How does a small helical protein grip a surface that mixes aromatic rings, charges of both signs and exposed backbone? Rings need cover, while polar groups that lose their water need new partners. Our 89-residue minibinder faces this problem on a DUF2622 domain-containing protein from Pseudomonas.

Target: MKHFIITYRIKHDDSYQGRYDAFIKRIKALSPDAFWNETSSFYALRTEESAQEICRSLCHDTGFDCTKDSVVVLDTSNHEMATSGAIQDLARLKACVGFR

Starting binder: MTERERRKFRRDIEGDNLGDAERDAQMIVQRVRRGELSVEEARREILELRRENEAAARGPAEKLDDPGFLEARLRRLRRIFEEALRELS

A model of the two together, with the target as the first chain:
């Protein structure tokens, strides 16, 4: 069992609702009964998938738009990070998170 | 949608504080200041951007079943875009 933080931003445009709903449905499918989401754009959850597999799952066939939306998946158990989408300063993100 | 799901959605949409709309509008203003765009072109772009953002507010308002949400969001968008238009003059 691995432990994750997922943070995201779905751009608020005229297709926002469909992309948001599909994205959240995919997050909840990772761990339907064991998640924490009490802050904005944030889920903590447990699953057996890798950070990369989670990132692909959240972005595939959900309407996720890599020019508008962003996601960061942090494996806090194994210190691995996967990202997708419109992340302006990925190098700074990596440096601040501190994973190898 | 359960009450827990509605609260999460409200947190997410309220945490998206329209910063993208403000940034996009201000980038247009900066293009005028750099001489890359005329005031007339910028006004058209800002008004189009405003129309797109106002249209995008409808889905969240329907999902929340909260008639005041749409009005409040449109008021915030109006402030953002009117400020950008003022900065052109």
């Amino acid at each position: 069992m691995k432990h994750f933080i997922i943070t995201y931003r779905i751009k608020h445009d005229d297709s926002y609702q469909g992309r948001y709903d599909a994205f959240i449905k995919r997050i909840k499918a990772l761990s339907p009964d064991a998640f924490w989401n009490e802050t904005s754009s944030f889920y903590a959850l447990r699953t057996e998938e890798s950070a990369q597999e989670i990132c692909r799952s959240l972005c595939h066939d959900t309407g996720f738009d890599c020019t508008k939306d962003s996601v960061v998946v942090l494996d806090t158990s194994n210190h691995e990070m996967a990202t997708s989408g419109a992340i302006q300063d990925l190098a700074r993100l990596k440096a601040c998170v501190g994973f190898r | 949608m359960t009450e827990r799901e509605r609260r999460k959605f409200r947190r997410d949409i309220e945490g998206d504080n329209l910063g993208d709309a403000e940034r996009d509008a201000q980038m247009i203003v900066q293009r005028v200041r750099r001489g890359e765009l005329s005031v007339e072109e910028a006004r058209r772009e800002i008004l189009e951007l405003r129309r797109e953002n106002e249209a995008a507010a409808r889905g969240p308002a329907e999902k929340l079943d909260d008639p005041g949400f749409l009005e409040a969001r449109l008021r915030r968008l109006r402030r953002i875009f009117e400020e950008a238009l003022r900065e052109l003059s």

All structures and binding outcomes here are computational estimates; none has been measured. Residues belong to the binder unless marked as the target's. Each mutant is compared with the parent sequence, the best design so far.

If K8M+R11Y were made, would you predict a stronger or weaker binder?

Result: Weaker, by prediction. In the parent's first helix, Lys8 hydrogen-bonds to the backbone of target Asn37, Thr39 and Phe42, and Arg11 to that of target Asn37 and Glu38. Methionine's side chain cannot donate such bonds, a possible reason the mutant has no reliable placement.

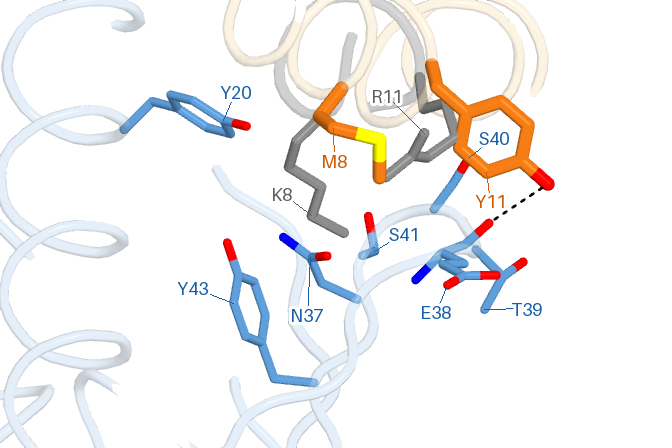
K8M+R11Y beside target Tyr20, Asn37 through Ser41 and Tyr43, with old side chains gray, new ones orange and target residues blue. Only one of the repeated predictions is pictured each time, with dashes for its possible hydrogen bonds; some don't hold up in repeat predictions, and the text doesn't count them.

If you tried N53K+P60V, what outcome would you anticipate?

Result: Essentially no predicted change. In helix 3, Lys53 gains a hydrogen bond to the backbone of target His12. Val60 keeps proline's contact with target Tyr16 but loses target His12, so gains and losses may cancel.

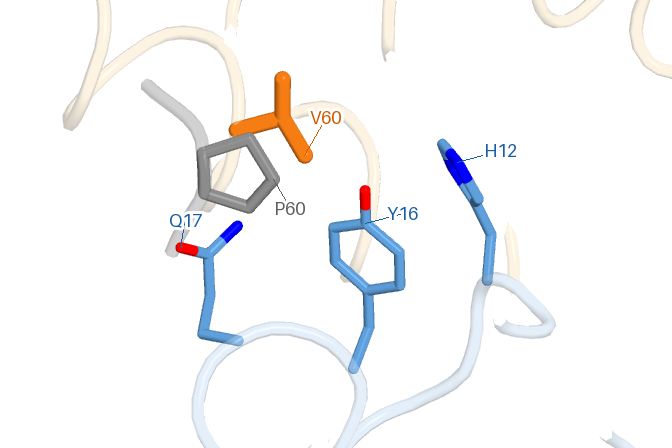
P60V with target His12, Tyr16 and Gln17.

Is F9Q+A57Y predicted to be deleterious to binding?

Result: Yes, deleterious in the model. Phe9 in helix 1 nestles against target Tyr16, Gln17 and Tyr20, whereas Ala57 in helix 3 makes no lasting contact. The mutant's position is uncertain, but polar glutamine plausibly covers those rings poorly.

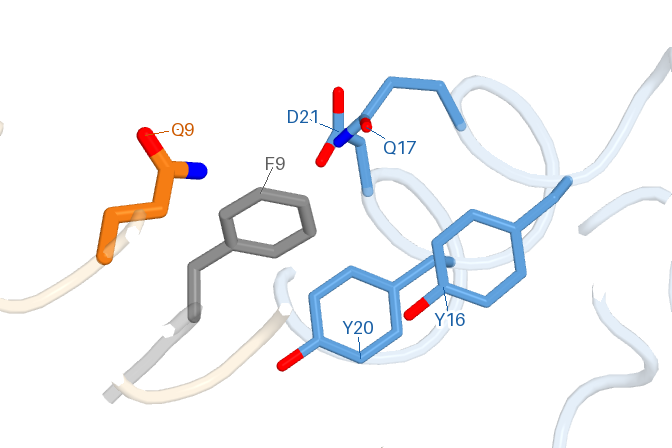
F9Q with target Tyr16, Gln17, Tyr20 and Asp21.

What would you expect E45Q+R73F to do to binding strength, if anything?

Result: Probably nothing, as computed. Position 45 in helix 3 stays off the interface. In helix 4, Phe73 only grazes target His12, to which arginine hydrogen-bonds, suggesting that this bond is dispensable.

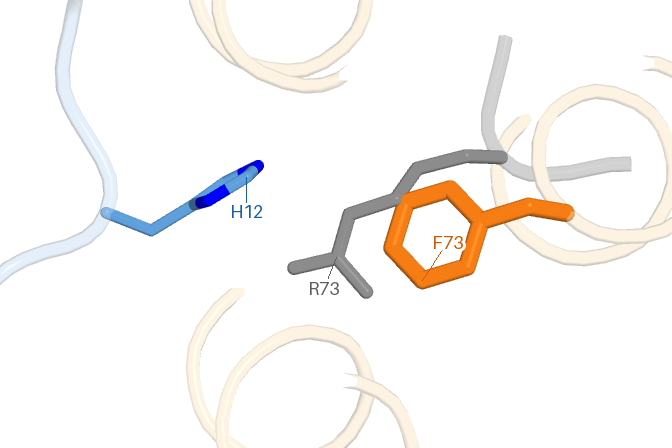
R73F with target His12.

Might the D16H+K63H mutant be expected to bind more poorly?

Result: Yes, poorer binding is expected. Loop residue Asp16 only brushes target His12, but Lys63 in helix 3 touches target Gln17 and forms a salt bridge with target Asp21. Shorter, mostly neutral histidine probably forfeits that bridge, though no dependable complex emerges.

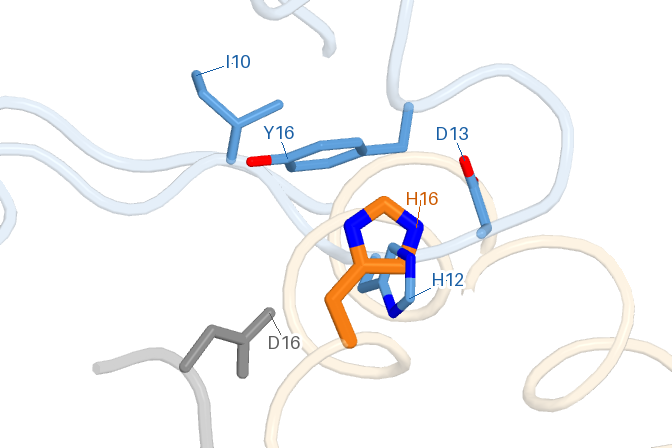
D16H, overlaid on the parent's pose, with target Ile10, His12, Asp13 and Tyr16.

Does E52Q+P60S help or hurt?

Result: It helps predicted binding greatly, and this mutant becomes the parent sequence. In helix 3, Glu52 has no steady partner, while Gln52 settles against target Asp13 and Asp14, perhaps because charge repulsion is gone. Ser60 trades proline's contacts with target His12 and Tyr16 for a hydrogen bond to target Gln17. Arg51 and Ala55 also engage target Asp14. Either replacement could be responsible.

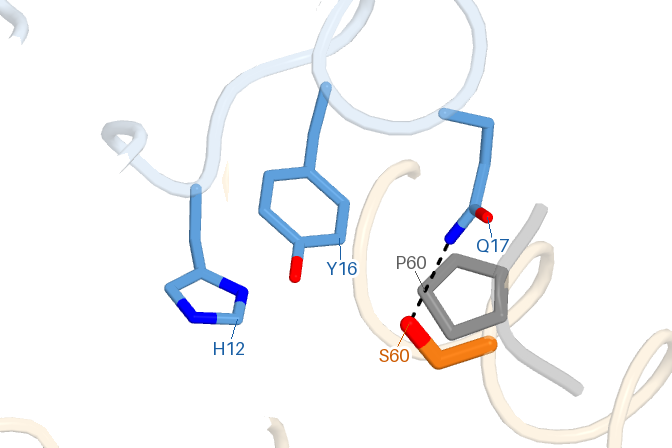
P60S with target His12, Tyr16 and Gln17.

If R4W+F9T were made, would you predict a stronger or weaker binder?

Result: Much weaker, by prediction, with no trustworthy placement. Arg4 in helix 1 scarcely reaches target Phe35, so suspicion falls on position 9, where small threonine is unlikely to span target Tyr16 and Tyr20 as phenylalanine does.

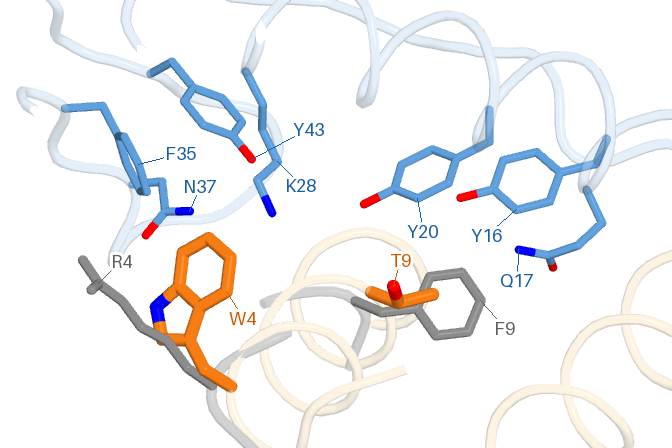
R4W+F9T with target residues including Tyr16, Tyr20 and Phe35.

If you tried I13V+N17D, what would you anticipate?

Result: A predicted improvement, and both replacements join the parent sequence. In helix 1, Ile13 rests on target Tyr16, while the smaller Val13 meets target His12. Loop position 17, previously without a partner, now skims target Arg9. Charge attraction may contribute, but these modest contacts leave the cause unclear.

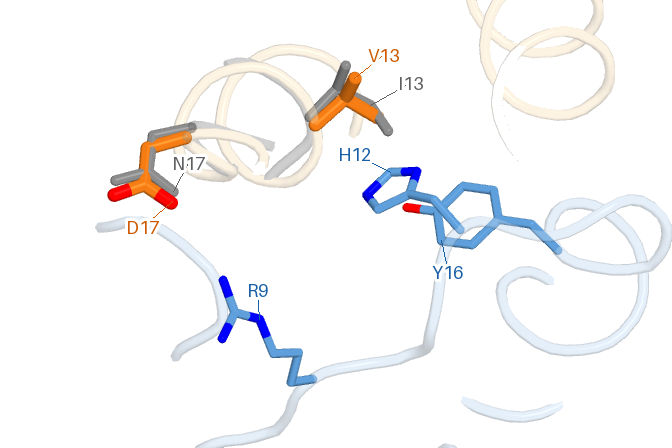
I13V+N17D with target Arg9, His12 and Tyr16.

Is R11Y+A55H predicted to be deleterious?

Result: No, it is neutral in the model. Tyr11 loses arginine's hydrogen bonds to target Asn37 and Glu38, yet still lies against the latter and bonds through its own backbone to target Ser40. His55, like alanine, touches target Asp14. This tolerance points to K8M as the first mutant's likelier problem.

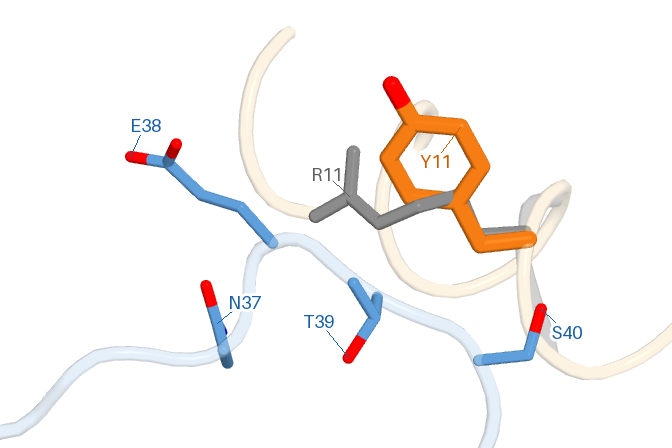
R11Y with target Asn37 through Ser40.

What would you expect R51M+S60L to do to binding?

Result: Probably weaken it greatly, as computed. Met51 gives up only a glancing contact with target Asp14. Leu60 exchanges the hydrogen bond to target Gln17 for proline's old partners, target His12 and Tyr16. Gln52 and Ala55 lose target Asp13 and Asp14, suggesting that the added bulk displaces helix 3.

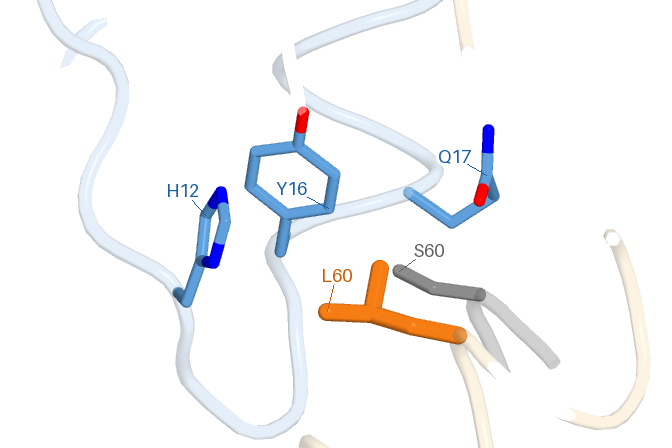
S60L with target His12, Tyr16 and Gln17.

Might K8W+R11N be expected to bind more poorly?

Result: Yes, far poorer binding is expected. Trp8 lies against target Lys28, Phe35 and Asn37 and hydrogen-bonds to the last, but loses lysine's bonds to the target backbone. Asn11 retains only the main-chain bond to target Ser40. New packing apparently cannot replace the polar network.

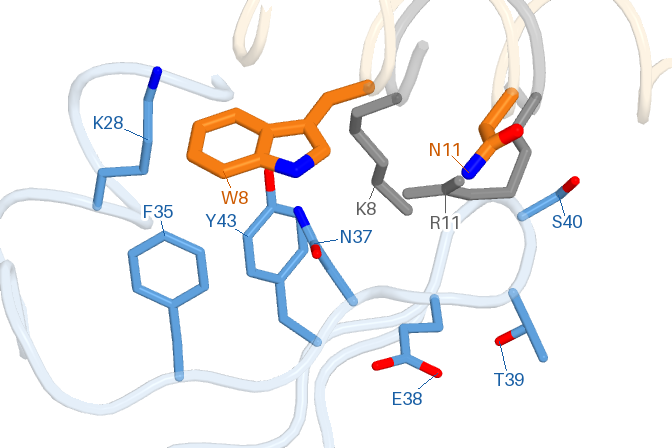
K8W+R11N with target Lys28, Phe35, Asn37 through Ser40 and Tyr43.

Does A56K+K63T help or hurt?

Result: It hurts predicted binding badly. In helix 3, Ala56 fits against target His12 and Asp13; lysine instead bonds to that histidine's backbone. Thr63 loses the salt bridge to target Asp21, and Gln52 and Ala55 lose their contacts. Both crowding and the missing bridge may matter.

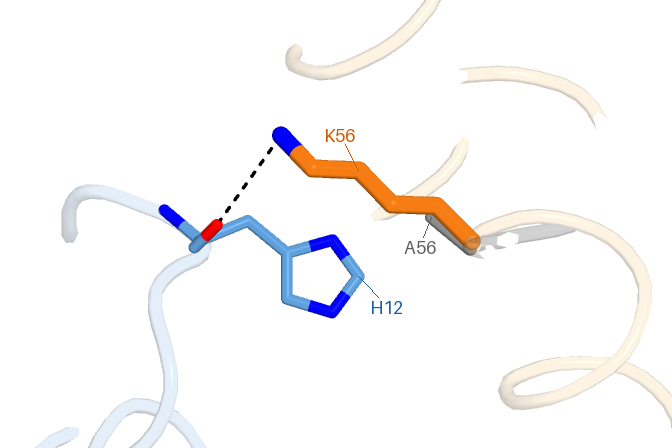
A56K with target His12, the parent overlaid on the mutant's pose.

If D12N+V13L were made, would you predict a stronger or weaker binder?

Result: Far weaker, by prediction, with no convincing arrangement. Asp12 in helix 1 hydrogen-bonds to target Tyr8, Tyr20 and the backbone of target Ser41. Asparagine is similar in size but may accept those bonds less well. Leucine also adds bulk where Val13 meets target His12.

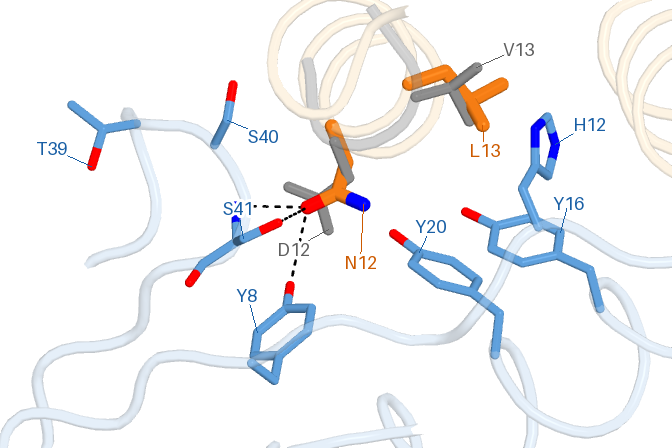
D12N+V13L with target residues including Tyr8, His12, Tyr20 and Ser41.

If you tried Q52E+S60G, what would you anticipate?

Result: A steep predicted decline. Glu52 still touches target Asp13 but brings a negative charge beside target Asp14. Gly60 loses the hydrogen bond to target Gln17 and may loosen the helix. Their separate costs remain unknown.

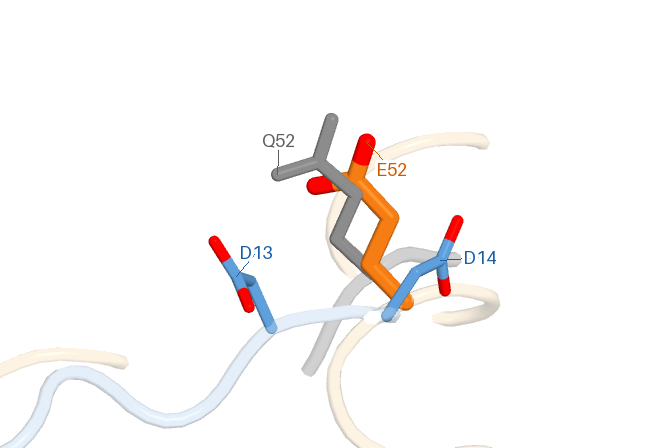
Q52E with target Asp13 and Asp14.

Is K8L+D12M predicted to be deleterious?

Result: Yes, severely so in the model, which cannot place the binder securely. Lys8 bonds to the target backbone and Asp12 to target Tyr8, Tyr20 and Ser41. Hydrophobic replacements would presumably leave those polar groups unsatisfied.

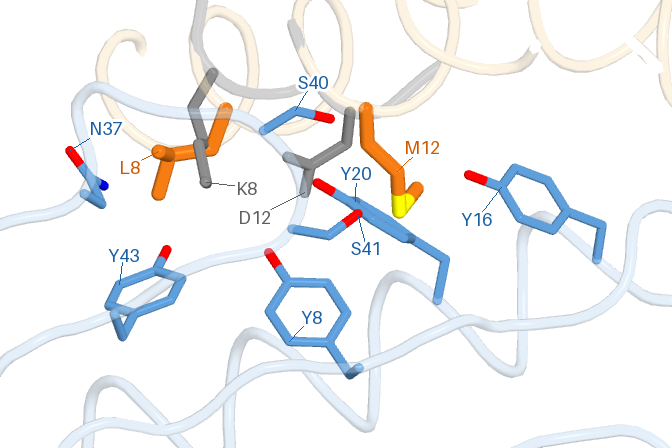
K8L+D12M, overlaid on the parent's pose, with target residues including Tyr8, Tyr20, Asn37 and Ser41.

What would you expect V13L+K63R to do to binding?

Result: Probably weaken it, as computed. Leu13 reaches target Tyr16 as well as target His12, and Arg63 keeps the bridge to target Asp21 while touching target Gln17. However, Ser60 switches from that glutamine to target His12, and Gln52 leaves target Asp13. The larger side chains may unsettle helix 3.

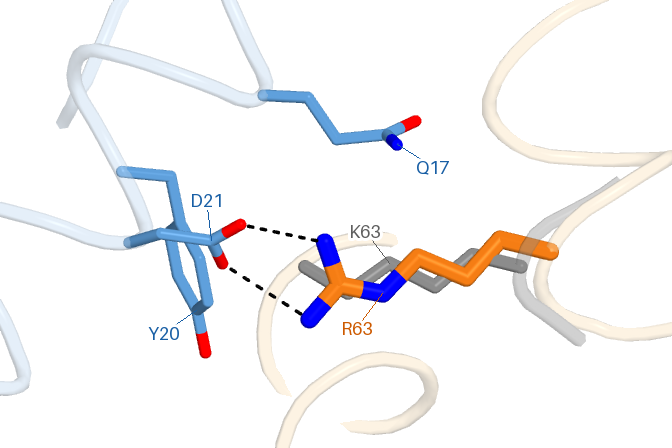
K63R with target Gln17, Tyr20 and Asp21.

Might F9E+R51N be expected to bind more poorly?

Result: Yes, much poorer binding is expected, and the bound geometry is uncertain. Arg51 hardly meets target Asp14, so the likelier cause is putting a carboxylate where Phe9 covers target Tyr16 and Tyr20.

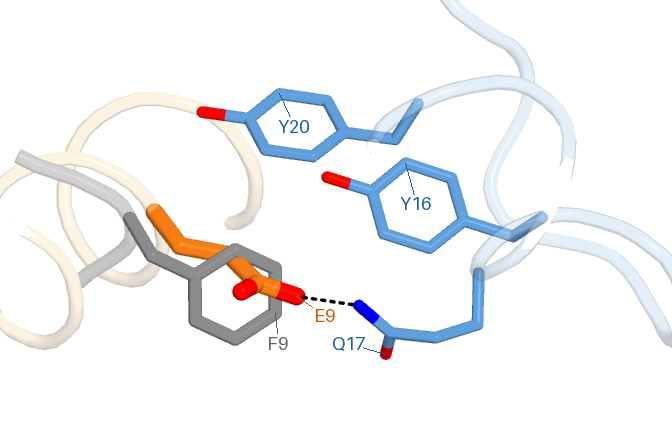
F9E with target Tyr16, Gln17 and Tyr20.

The best design overall carries I13V+N17D+E52Q+P60S. Its interface is modelled with confidence, and it is predicted to bind far better than the starting binder.

Final binder: MTERERRKFRRDVEGDDLGDAERDAQMIVQRVRRGELSVEEARREILELRRQNEAAARGSAEKLDDPGFLEARLRRLRRIFEEALRELS

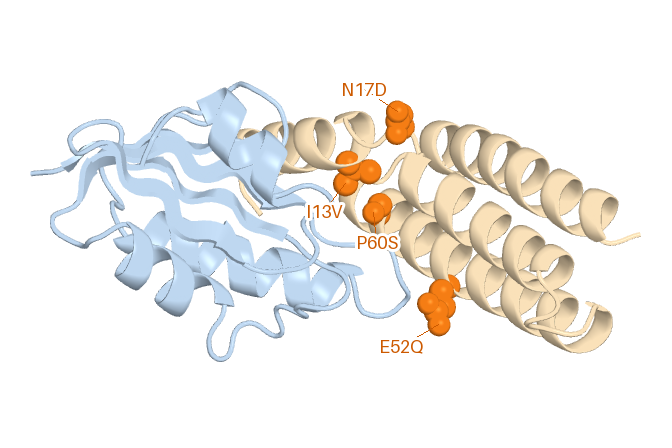
The final complex, with the target pale blue, the binder pale orange and side chains that differ from the start as orange spheres.

What, then, does this target want? In helix 1, the predictions favor Lys8 donating hydrogen bonds to the target backbone, aromatic Phe9 covering target Tyr16 and Tyr20, and the Asp12 carboxylate meeting target Tyr8 and Tyr20. Position 11 accepts arginine or tyrosine, and position 13 appears to prefer compact valine.

In helix 3, they favor neutral, polar Gln52 beside the target's acidic loop, small Ala56, Ser60 bonding to target Gln17, and Lys63 pairing with target Asp21. Further modelled salt bridges join Glu5 to target Lys28, Asp16 and Asp20 to target Arg9, and Asp24 to target Lys11.

Because the replacements come in pairs, each preference is an inference. Taken together, the predictions argue against hydrophobic residues at binder positions 8 and 12, polar ones at 9, negative charge at 52, and bulk at 56 or 60.